# Design review of a minibinder against a Haladaptataceae thioredoxin family protein

The target was a thioredoxin family protein from Haladaptataceae.

Target sequence: MTEILQFSTPSCGQCPQQAEILQSLAADRPDVQFEKIDATEATAKANEYGVRSVPSTIVLDDDGTVISKFDGLTQANAIENVL

Starting binder sequence: NNHGYSSPGDKKYIKKIIKLFEEIAKLLEKDPKAFDEAQKIMDKIFDLAEKIGASKLLKKEYKKMLKKHPGLSEFTKKYLGWAFSVAVNIIENQ

Here is the predicted structure of the unmutated complex.
Amino acid sequence: MTEILQFSTPSCGQCPQQAEILQSLAADRPDVQFEKIDATEATAKANEYGVRSVPSTIVLDDDGTVISKFDGLTQANAIENVL
Amino acid sequence: NNHGYSSPGDKKYIKKIIKLFEEIAKLLEKDPKAFDEAQKIMDKIFDLAEKIGASKLLKKEYKKMLKKHPGLSEFTKKYLGWAFSVAVNIIENQ
């Protein structure tokens, strides 16, 4: 099961667009889970992945190992290339 | 390394970091959607944090700063909290 984590904040203007991209991507892929995380609420988790800005997208493999980290609004094709 | 001991040079950098946290607070209280500008200030904080050897004084000064600004919105306090958490992590994981 591949996991995609999106770090966001409530004020983040590009975060809704990123979430729509990731939701759509995960909907087409039964082996992909998508979770949105508020960096200001989950600061320990944000630090675990070195998240210093939002949106940030973290792609994890089956073992929880980071495959890729994307900073800023990231289009579906860039994320699909690492899946 | 001496994560529990501040040097005299750390004090100078921590003073600058506290001023930058106050700039973020002022910015976000005026415009909660000014996150691009807030991010630029956060990046300056992170660069300064890389020059600090111990986090204890920063933690003390940050808490003191929050007490000086009791009227900050919950949103601004949470945003500052995230930035502070990253700065501490930078110092402690050098």

All structures and binding outcomes here were estimated by computation, and none was measured.

## Val86→Tyr

Against the starting design, the first reference, Val86→Tyr was predicted to give a poorer binder. Val86, on the binder's fourth helix, had rested against target Arg52. The variant could not be placed reliably on the target, so crowding by the larger ring was only a possible explanation. Valine stayed.

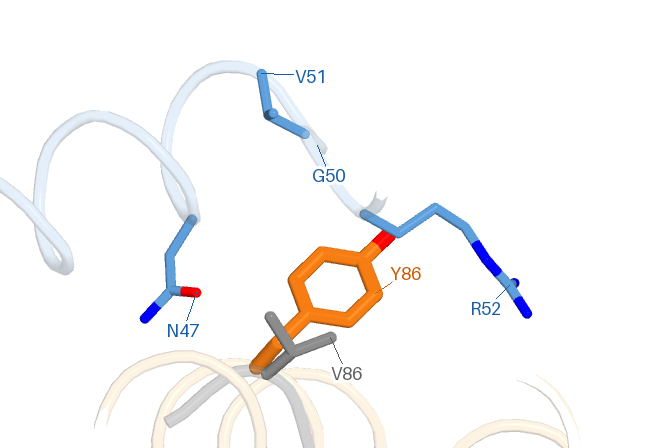
Val86→Tyr near target Asn47, Val51 and Arg52, with the old side chain in gray, the new one in orange and target residues in blue. Dashes in these pictures mark polar contacts in a single prediction; the text follows the consensus of the predictions, so the two can differ.

## Val86→His

When Val86→His was introduced, predicted binding declined sharply. No dependable model showed what became of the contact with target Arg52. Histidine is smaller than tyrosine yet fared worse, which suggested that polarity or shape mattered as well as bulk. The edit was dropped.

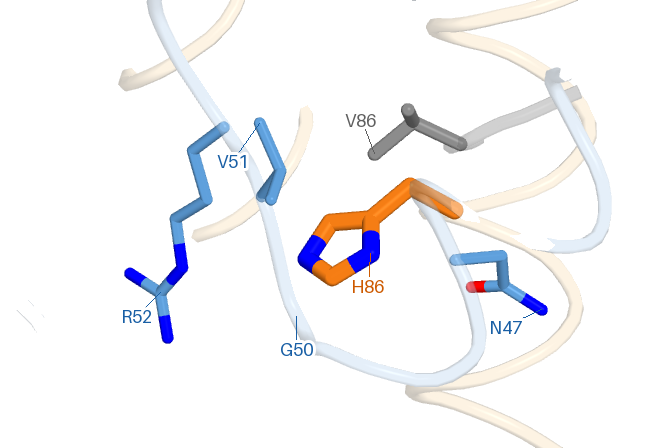
Val86→His near target Asn47, Gly50, Val51 and Arg52.

## Phe46→Gln and Trp82→Tyr

With Phe46→Gln and Trp82→Tyr, the modelled grip on the target was far looser than before. Phe46, on the binder's second helix, had lain against target Arg52. Trp82, on the fourth, had nestled among target Thr9, Ala39, Thr40, Thr43, Arg52, Ser53 and Val54. Both edits plausibly removed useful nonpolar surface, but the variant's placement was uncertain and neither could be blamed alone. Both were discarded.

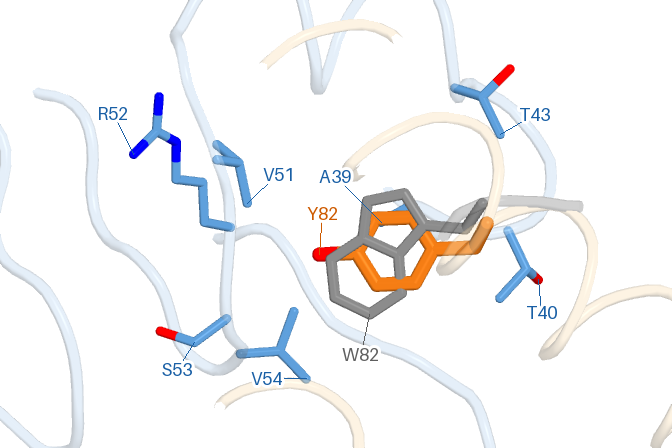
Trp82→Tyr among target Ala39, Thr40, Thr43 and Val51 to Val54.

## Phe75→Met

Phe75→Met was expected to come out ahead of the reference. Phe75, on the binder's fourth helix, had touched target Ser11, whereas methionine made no consistent contact with the target. The contacts therefore did not explain the gain, although a flexible side chain may have fitted more easily than a rigid ring. This variant became the reference.

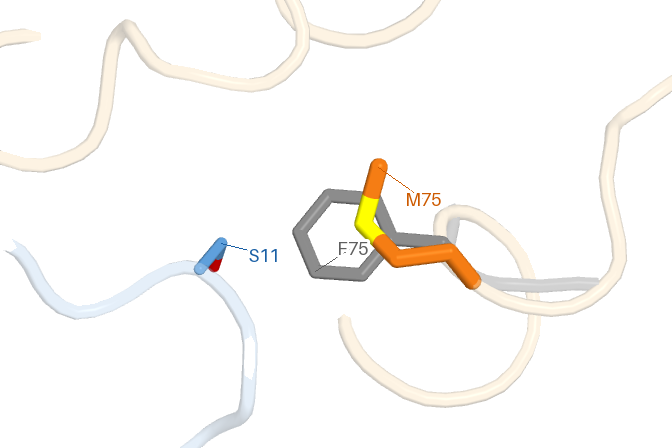
Phe75→Met beside target Ser11.

## Phe46→Leu and Asn89→His

Compared with the new reference, Phe46→Leu with Asn89→His was predicted to weaken binding. Binder Leu46 still met target Arg52, and His89, on the binder's fourth helix, met target Asn47 as the asparagine had. With the partners unchanged, the loss may have reflected a poorer fit at either site. Neither edit was kept.

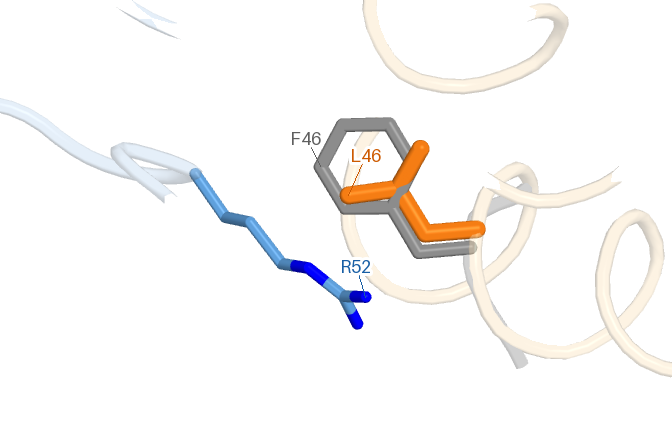
Phe46→Leu beside target Arg52.

## Trp82→Phe

When Trp82→Phe was made alone, computed binding declined. The smaller ring kept target Ala39, Thr40 and Arg52 but lost Thr9, Thr43, Val51, Ser53 and Val54, while binder Lys78 gained a contact with target Thr40. In this background, tryptophan's fused rings apparently filled the site better, and Trp82 was retained.

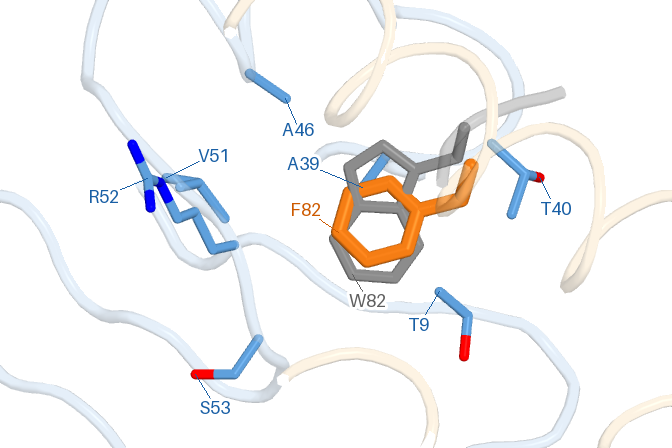
Trp82→Phe among target Thr9, Ala39, Thr40 and Val51 to Ser53.

## His69→Asn

The His69→Asn variant's predicted grip was about as tight as before. Neither side chain at this binder loop position engaged the target consistently, which probably explained the indifference. The reference kept His69.

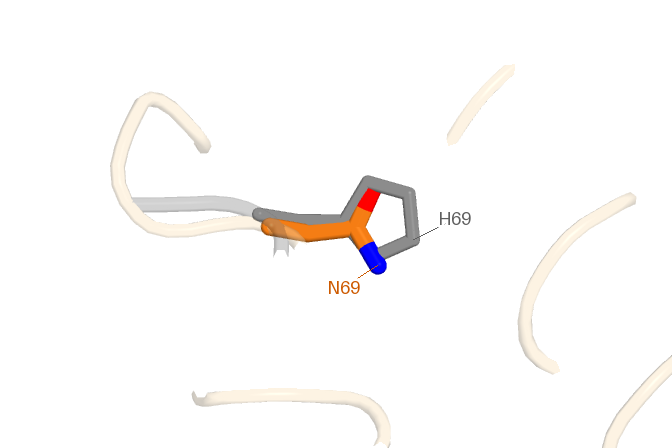
His69→Asn, with no target residue near enough to be drawn.

## Ser85→Tyr and Val86→Asp

Ser85→Tyr with Val86→Asp was expected to fall far behind the reference. Ser85, on the binder's fourth helix, had sat against target Thr43 and hydrogen-bonded to target Asn47 through both side chain and backbone, while binder Val86 had met target Arg52. No reliable complex emerged for the variant. Tyrosine may have been too large for the serine's place, and aspartate is costly to bury and forms helices poorly. Both edits were set aside.

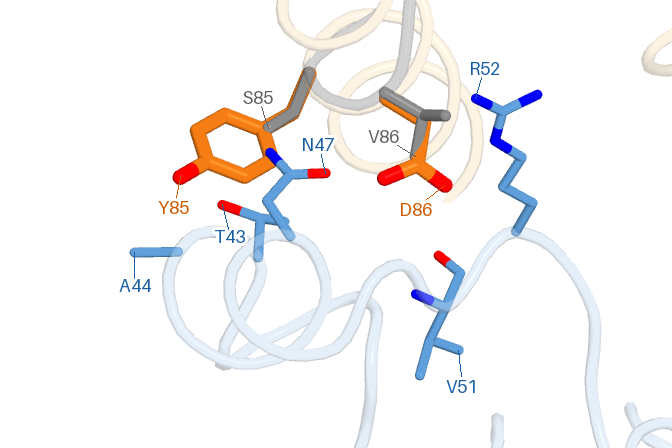
Ser85→Tyr and Val86→Asp, overlaid on the reference's pose, near target Thr43, Asn47 and Arg52.

## Tyr79→Glu and Val86→Ala

Against the reference, Tyr79→Glu with Val86→Ala was predicted to give a better binder. Tyr79, on the binder's fourth helix, had only grazed target Thr40. Glu79 formed hydrogen bonds with target Thr9 and Ser11, including the backbone of Ser11. Binder Ala86 gave up target Arg52 and just brushed Asn47, and binder Met75 came to rest on target Pro10.

A carboxylate readily accepts hydrogen bonds from hydroxyls and backbone amides, making Glu79 a plausible source of the gain, but its share could not be separated from that of Ala86. Both joined Met75 in the reference.

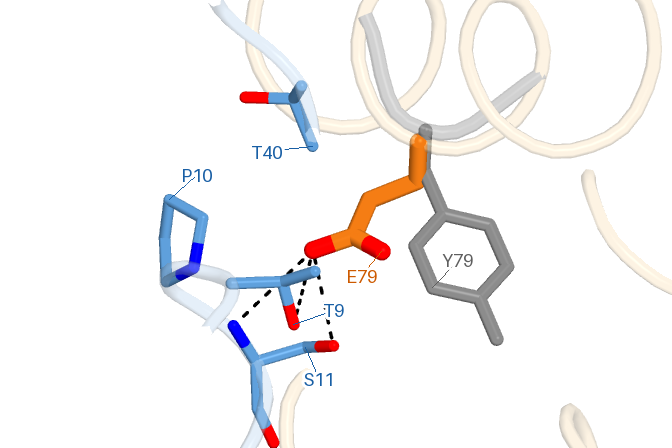
Tyr79→Glu near target Thr9, Pro10, Ser11 and Thr40.

## Trp82→Phe with Glu79 and Ala86 in place

When Trp82→Phe was introduced into this updated reference, predicted binding held roughly steady. Phenylalanine kept target Ala39, Thr40, Arg52 and, this time, Val51, while losing Thr9, Thr43, Ser53 and Val54. The hydrogen bonds from binder Glu79 may have made the design less dependent on the larger ring. Trp82 remained.

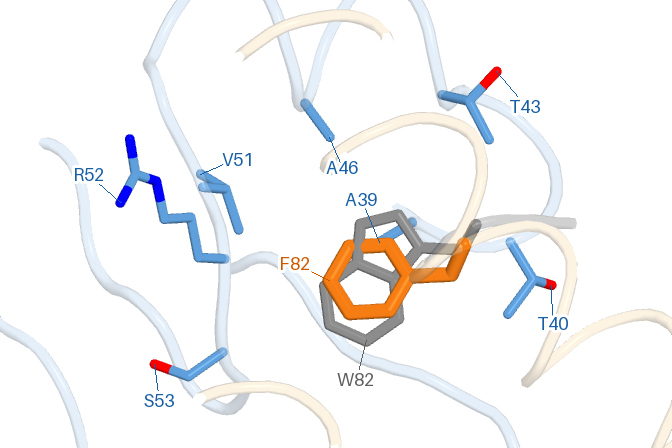
Trp82→Phe among target Ala39, Thr40, Thr43 and Val51 to Ser53.

## Lys12→Ile

The Lys12→Ile variant's modelled hold on the target was essentially unchanged. This position on the binder's first helix had no persistent target contact with either residue, so its charge probably mattered little to the interface. The edit was not adopted.

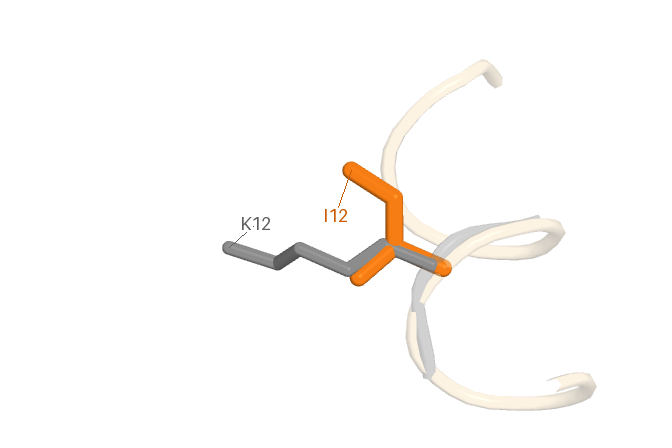
Lys12→Ile, with no target residue close enough to appear.

## Glu50→Asp and Glu79→Arg

Glu50→Asp with Glu79→Arg was expected to trail the reference by a wide margin. Glu50, on the binder's second helix, had formed a salt bridge with target Arg52, which the shorter aspartate did not maintain. Binder Arg79 lost the hydrogen bonds to target Thr9 and Ser11 and merely skimmed Thr40, consistent with an acceptor being replaced by a donor. Either loss could have driven the result, and both glutamates stayed.

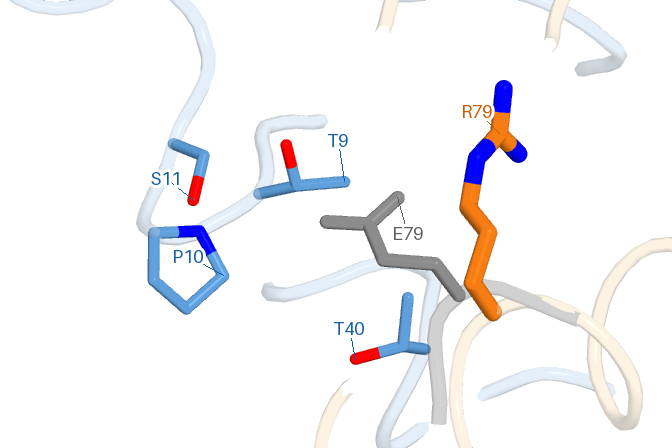
Glu79→Arg near target Thr9, Pro10, Ser11 and Thr40.

## Gln39→Arg

Relative to the reference, Gln39→Arg was predicted to give a much poorer binder. Gln39, on the binder's second helix, had hydrogen-bonded to the backbone of target Arg52 and leaned on Ser53. Arginine kept only the Ser53 contact. The lost bond was the likely cost, perhaps compounded by placing a positive charge near the target's arginine. Gln39 was kept.

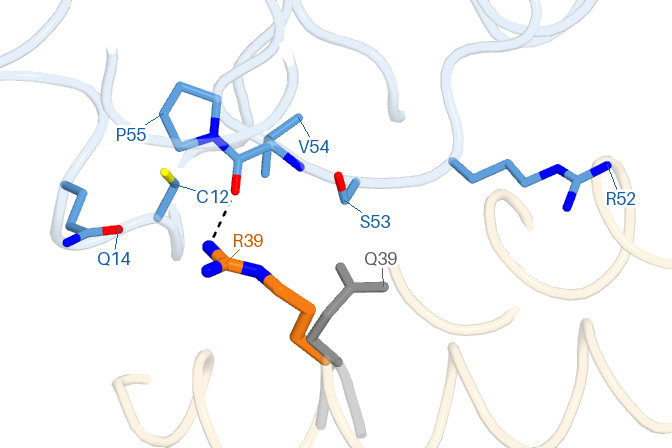
Gln39→Arg near target Cys12, Gln14 and Arg52 to Pro55.

## Ser85→His

When Ser85→His was introduced, computed binding fell steeply. Histidine preserved the contact with target Thr43 and the backbone hydrogen bond to Asn47, but lost the serine's side-chain bond to Asn47. Binder Trp82 also parted from target Thr43, and binder Phe35 exchanged target Gly13 for Val54. These wider shifts suggested that the ring disturbed the binder's seating, in keeping with the earlier variant containing Tyr85. Serine stayed.

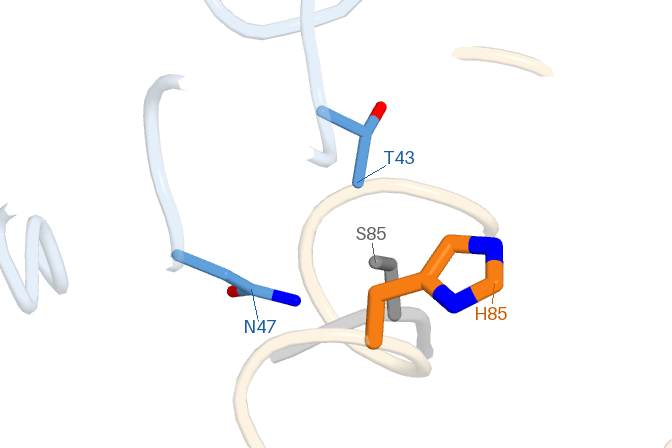
Ser85→His beside target Thr43 and Asn47.

## Lys78→His and Trp82→Asn

With Lys78→His and Trp82→Asn, the predicted grip was much looser than before. Lys78, on the binder's fourth helix, had formed a salt bridge with target Glu41, and binder Trp82 had spanned the site between target Ala39 and Arg52. The variant's position on the target was unresolved. A mostly neutral histidine and a small polar asparagine were probably poor substitutes, although their effects were not separated. Neither was retained.

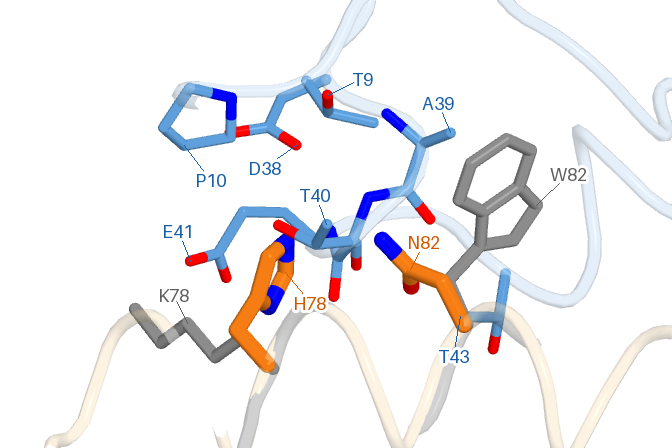
Trp82→Asn and Lys78→His, overlaid on the reference's pose, near target Thr9, Ala39, Thr40 and Glu41.

## Phe46→Glu and Trp82→Ile

Phe46→Glu with Trp82→Ile was expected to finish far behind the reference. Both binder rings had lain against target Arg52, and without them no trustworthy bound arrangement was found. Flat aromatic faces pack well against arginine, and any attraction from the new glutamate apparently could not offset the combined loss. Both edits were dropped.

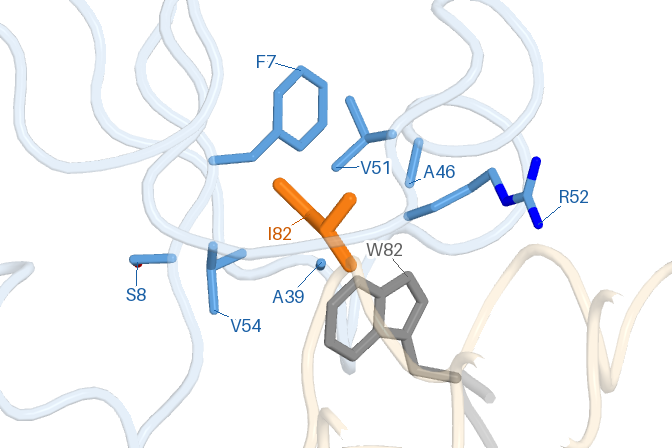
Trp82→Ile, overlaid on the reference's pose, near target Ala39, Val51, Arg52 and Val54.

## Phe35→Gly

Against the reference, Phe35→Gly was predicted to give a far better binder. Phe35, on the binder's second helix, had pressed against target Ser11, Cys12 and Gly13. Glycine instead formed a backbone-to-backbone hydrogen bond with Ser11. Binder Lys33 also gained a hydrogen bond to the backbone of target Pro10, and binder Glu79 settled against target Thr40. Removing the ring probably let the binder approach this target loop more closely. The variant became the reference.

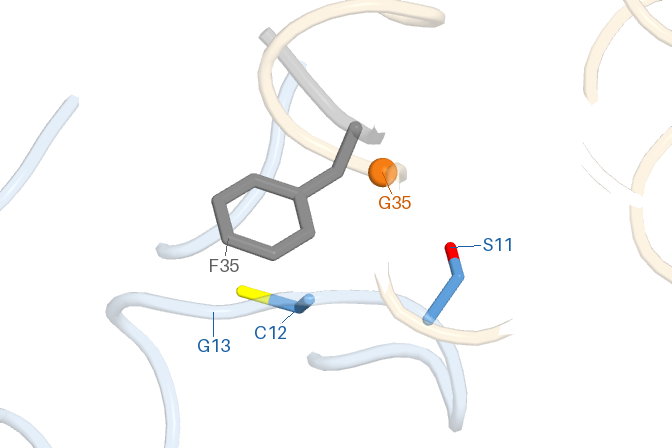
Phe35→Gly beside target Ser11, Cys12 and Gly13.

## Lys33→Glu

When Lys33→Glu was introduced, modelled binding stayed about the same. This binder loop residue lost its hydrogen bond to the backbone of target Pro10 and made only glancing contact with Ser11. The lysine's bond therefore seemed to contribute little, though the reference kept it.

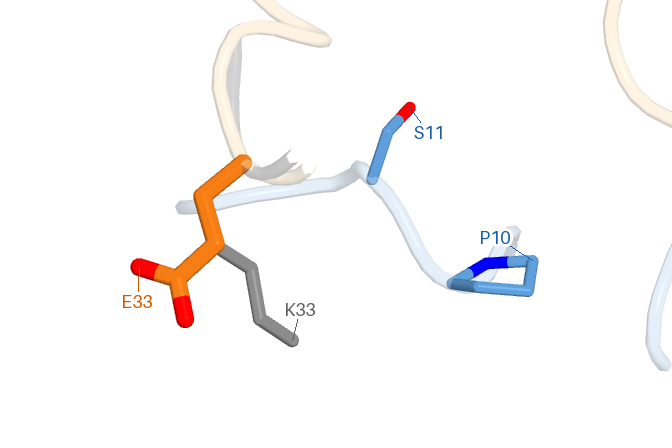
Lys33→Glu beside target Pro10 and Ser11.

## Leu28→Ile

The Leu28→Ile variant's predicted grip was neither appreciably tighter nor looser. Both side chains, on the binder's first helix, only just reached target Ser11, and binder Met75 gained a contact with that serine to no evident benefit. This conservative edit at the edge of the interface was not carried forward.

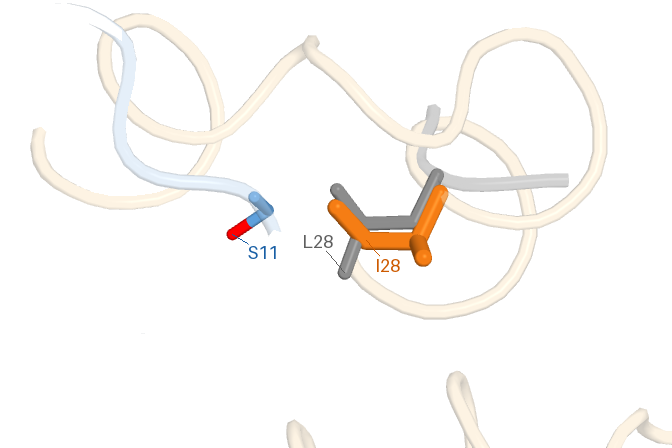
Leu28→Ile beside target Ser11.

## Phe35→Gly, Phe75→Met, Tyr79→Glu and Val86→Ala together

The best design overall carried these four edits. It was predicted to bind far better than the starting design, and its interface was modelled with confidence.

Final binder sequence: NNHGYSSPGDKKYIKKIIKLFEEIAKLLEKDPKAGDEAQKIMDKIFDLAEKIGASKLLKKEYKKMLKKHPGLSEMTKKELGWAFSAAVNIIENQ

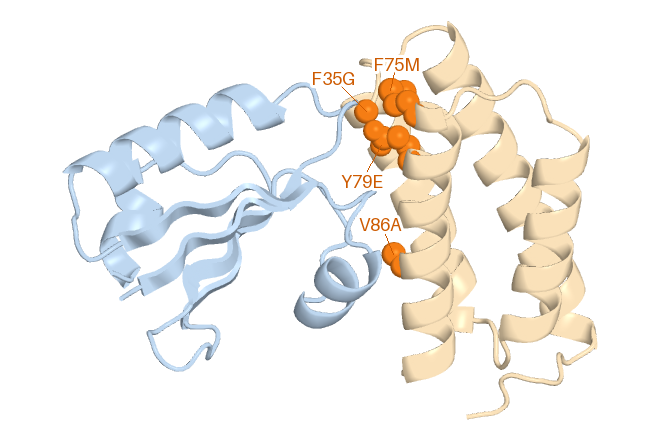
The whole final complex, with the target in pale blue, the binder in pale orange and the side chains that differ from the start as orange spheres.

## What the predictions favored for this target

On the binder's fourth helix, the predictions favored an aromatic ring at position 82, between the target's Ala39 and Arg52 loops. Tryptophan was the safer choice, since phenylalanine matched it in only one background. They also favored a small hydrogen-bonding serine at 85 facing target Asn47, and glutamate at 79 facing target Thr9 and Ser11, in combination with alanine at 86. Methionine was preferred to phenylalanine at 75. Binder Lys78, Asn89 and Ile90 met target Glu41, Asn47 and Arg52 respectively, but their individual worth was not established.

On the binder's second helix, the predictions favored hydrogen bonds to the target's backbone, from Gly35 to target Ser11 and from Gln39 to target Arg52. That arginine also met the binder's aromatic Phe46 and acidic Glu50, both of which looked worth preserving, although they were only ever changed alongside other residues.

The predictions argued against rings at binder positions 35, 85 and 86, and against arginine at 39. On the less direct evidence of paired edits, they also discouraged a shorter acid at 50, a positive charge at 79 and nonaromatic side chains at 46 or 82.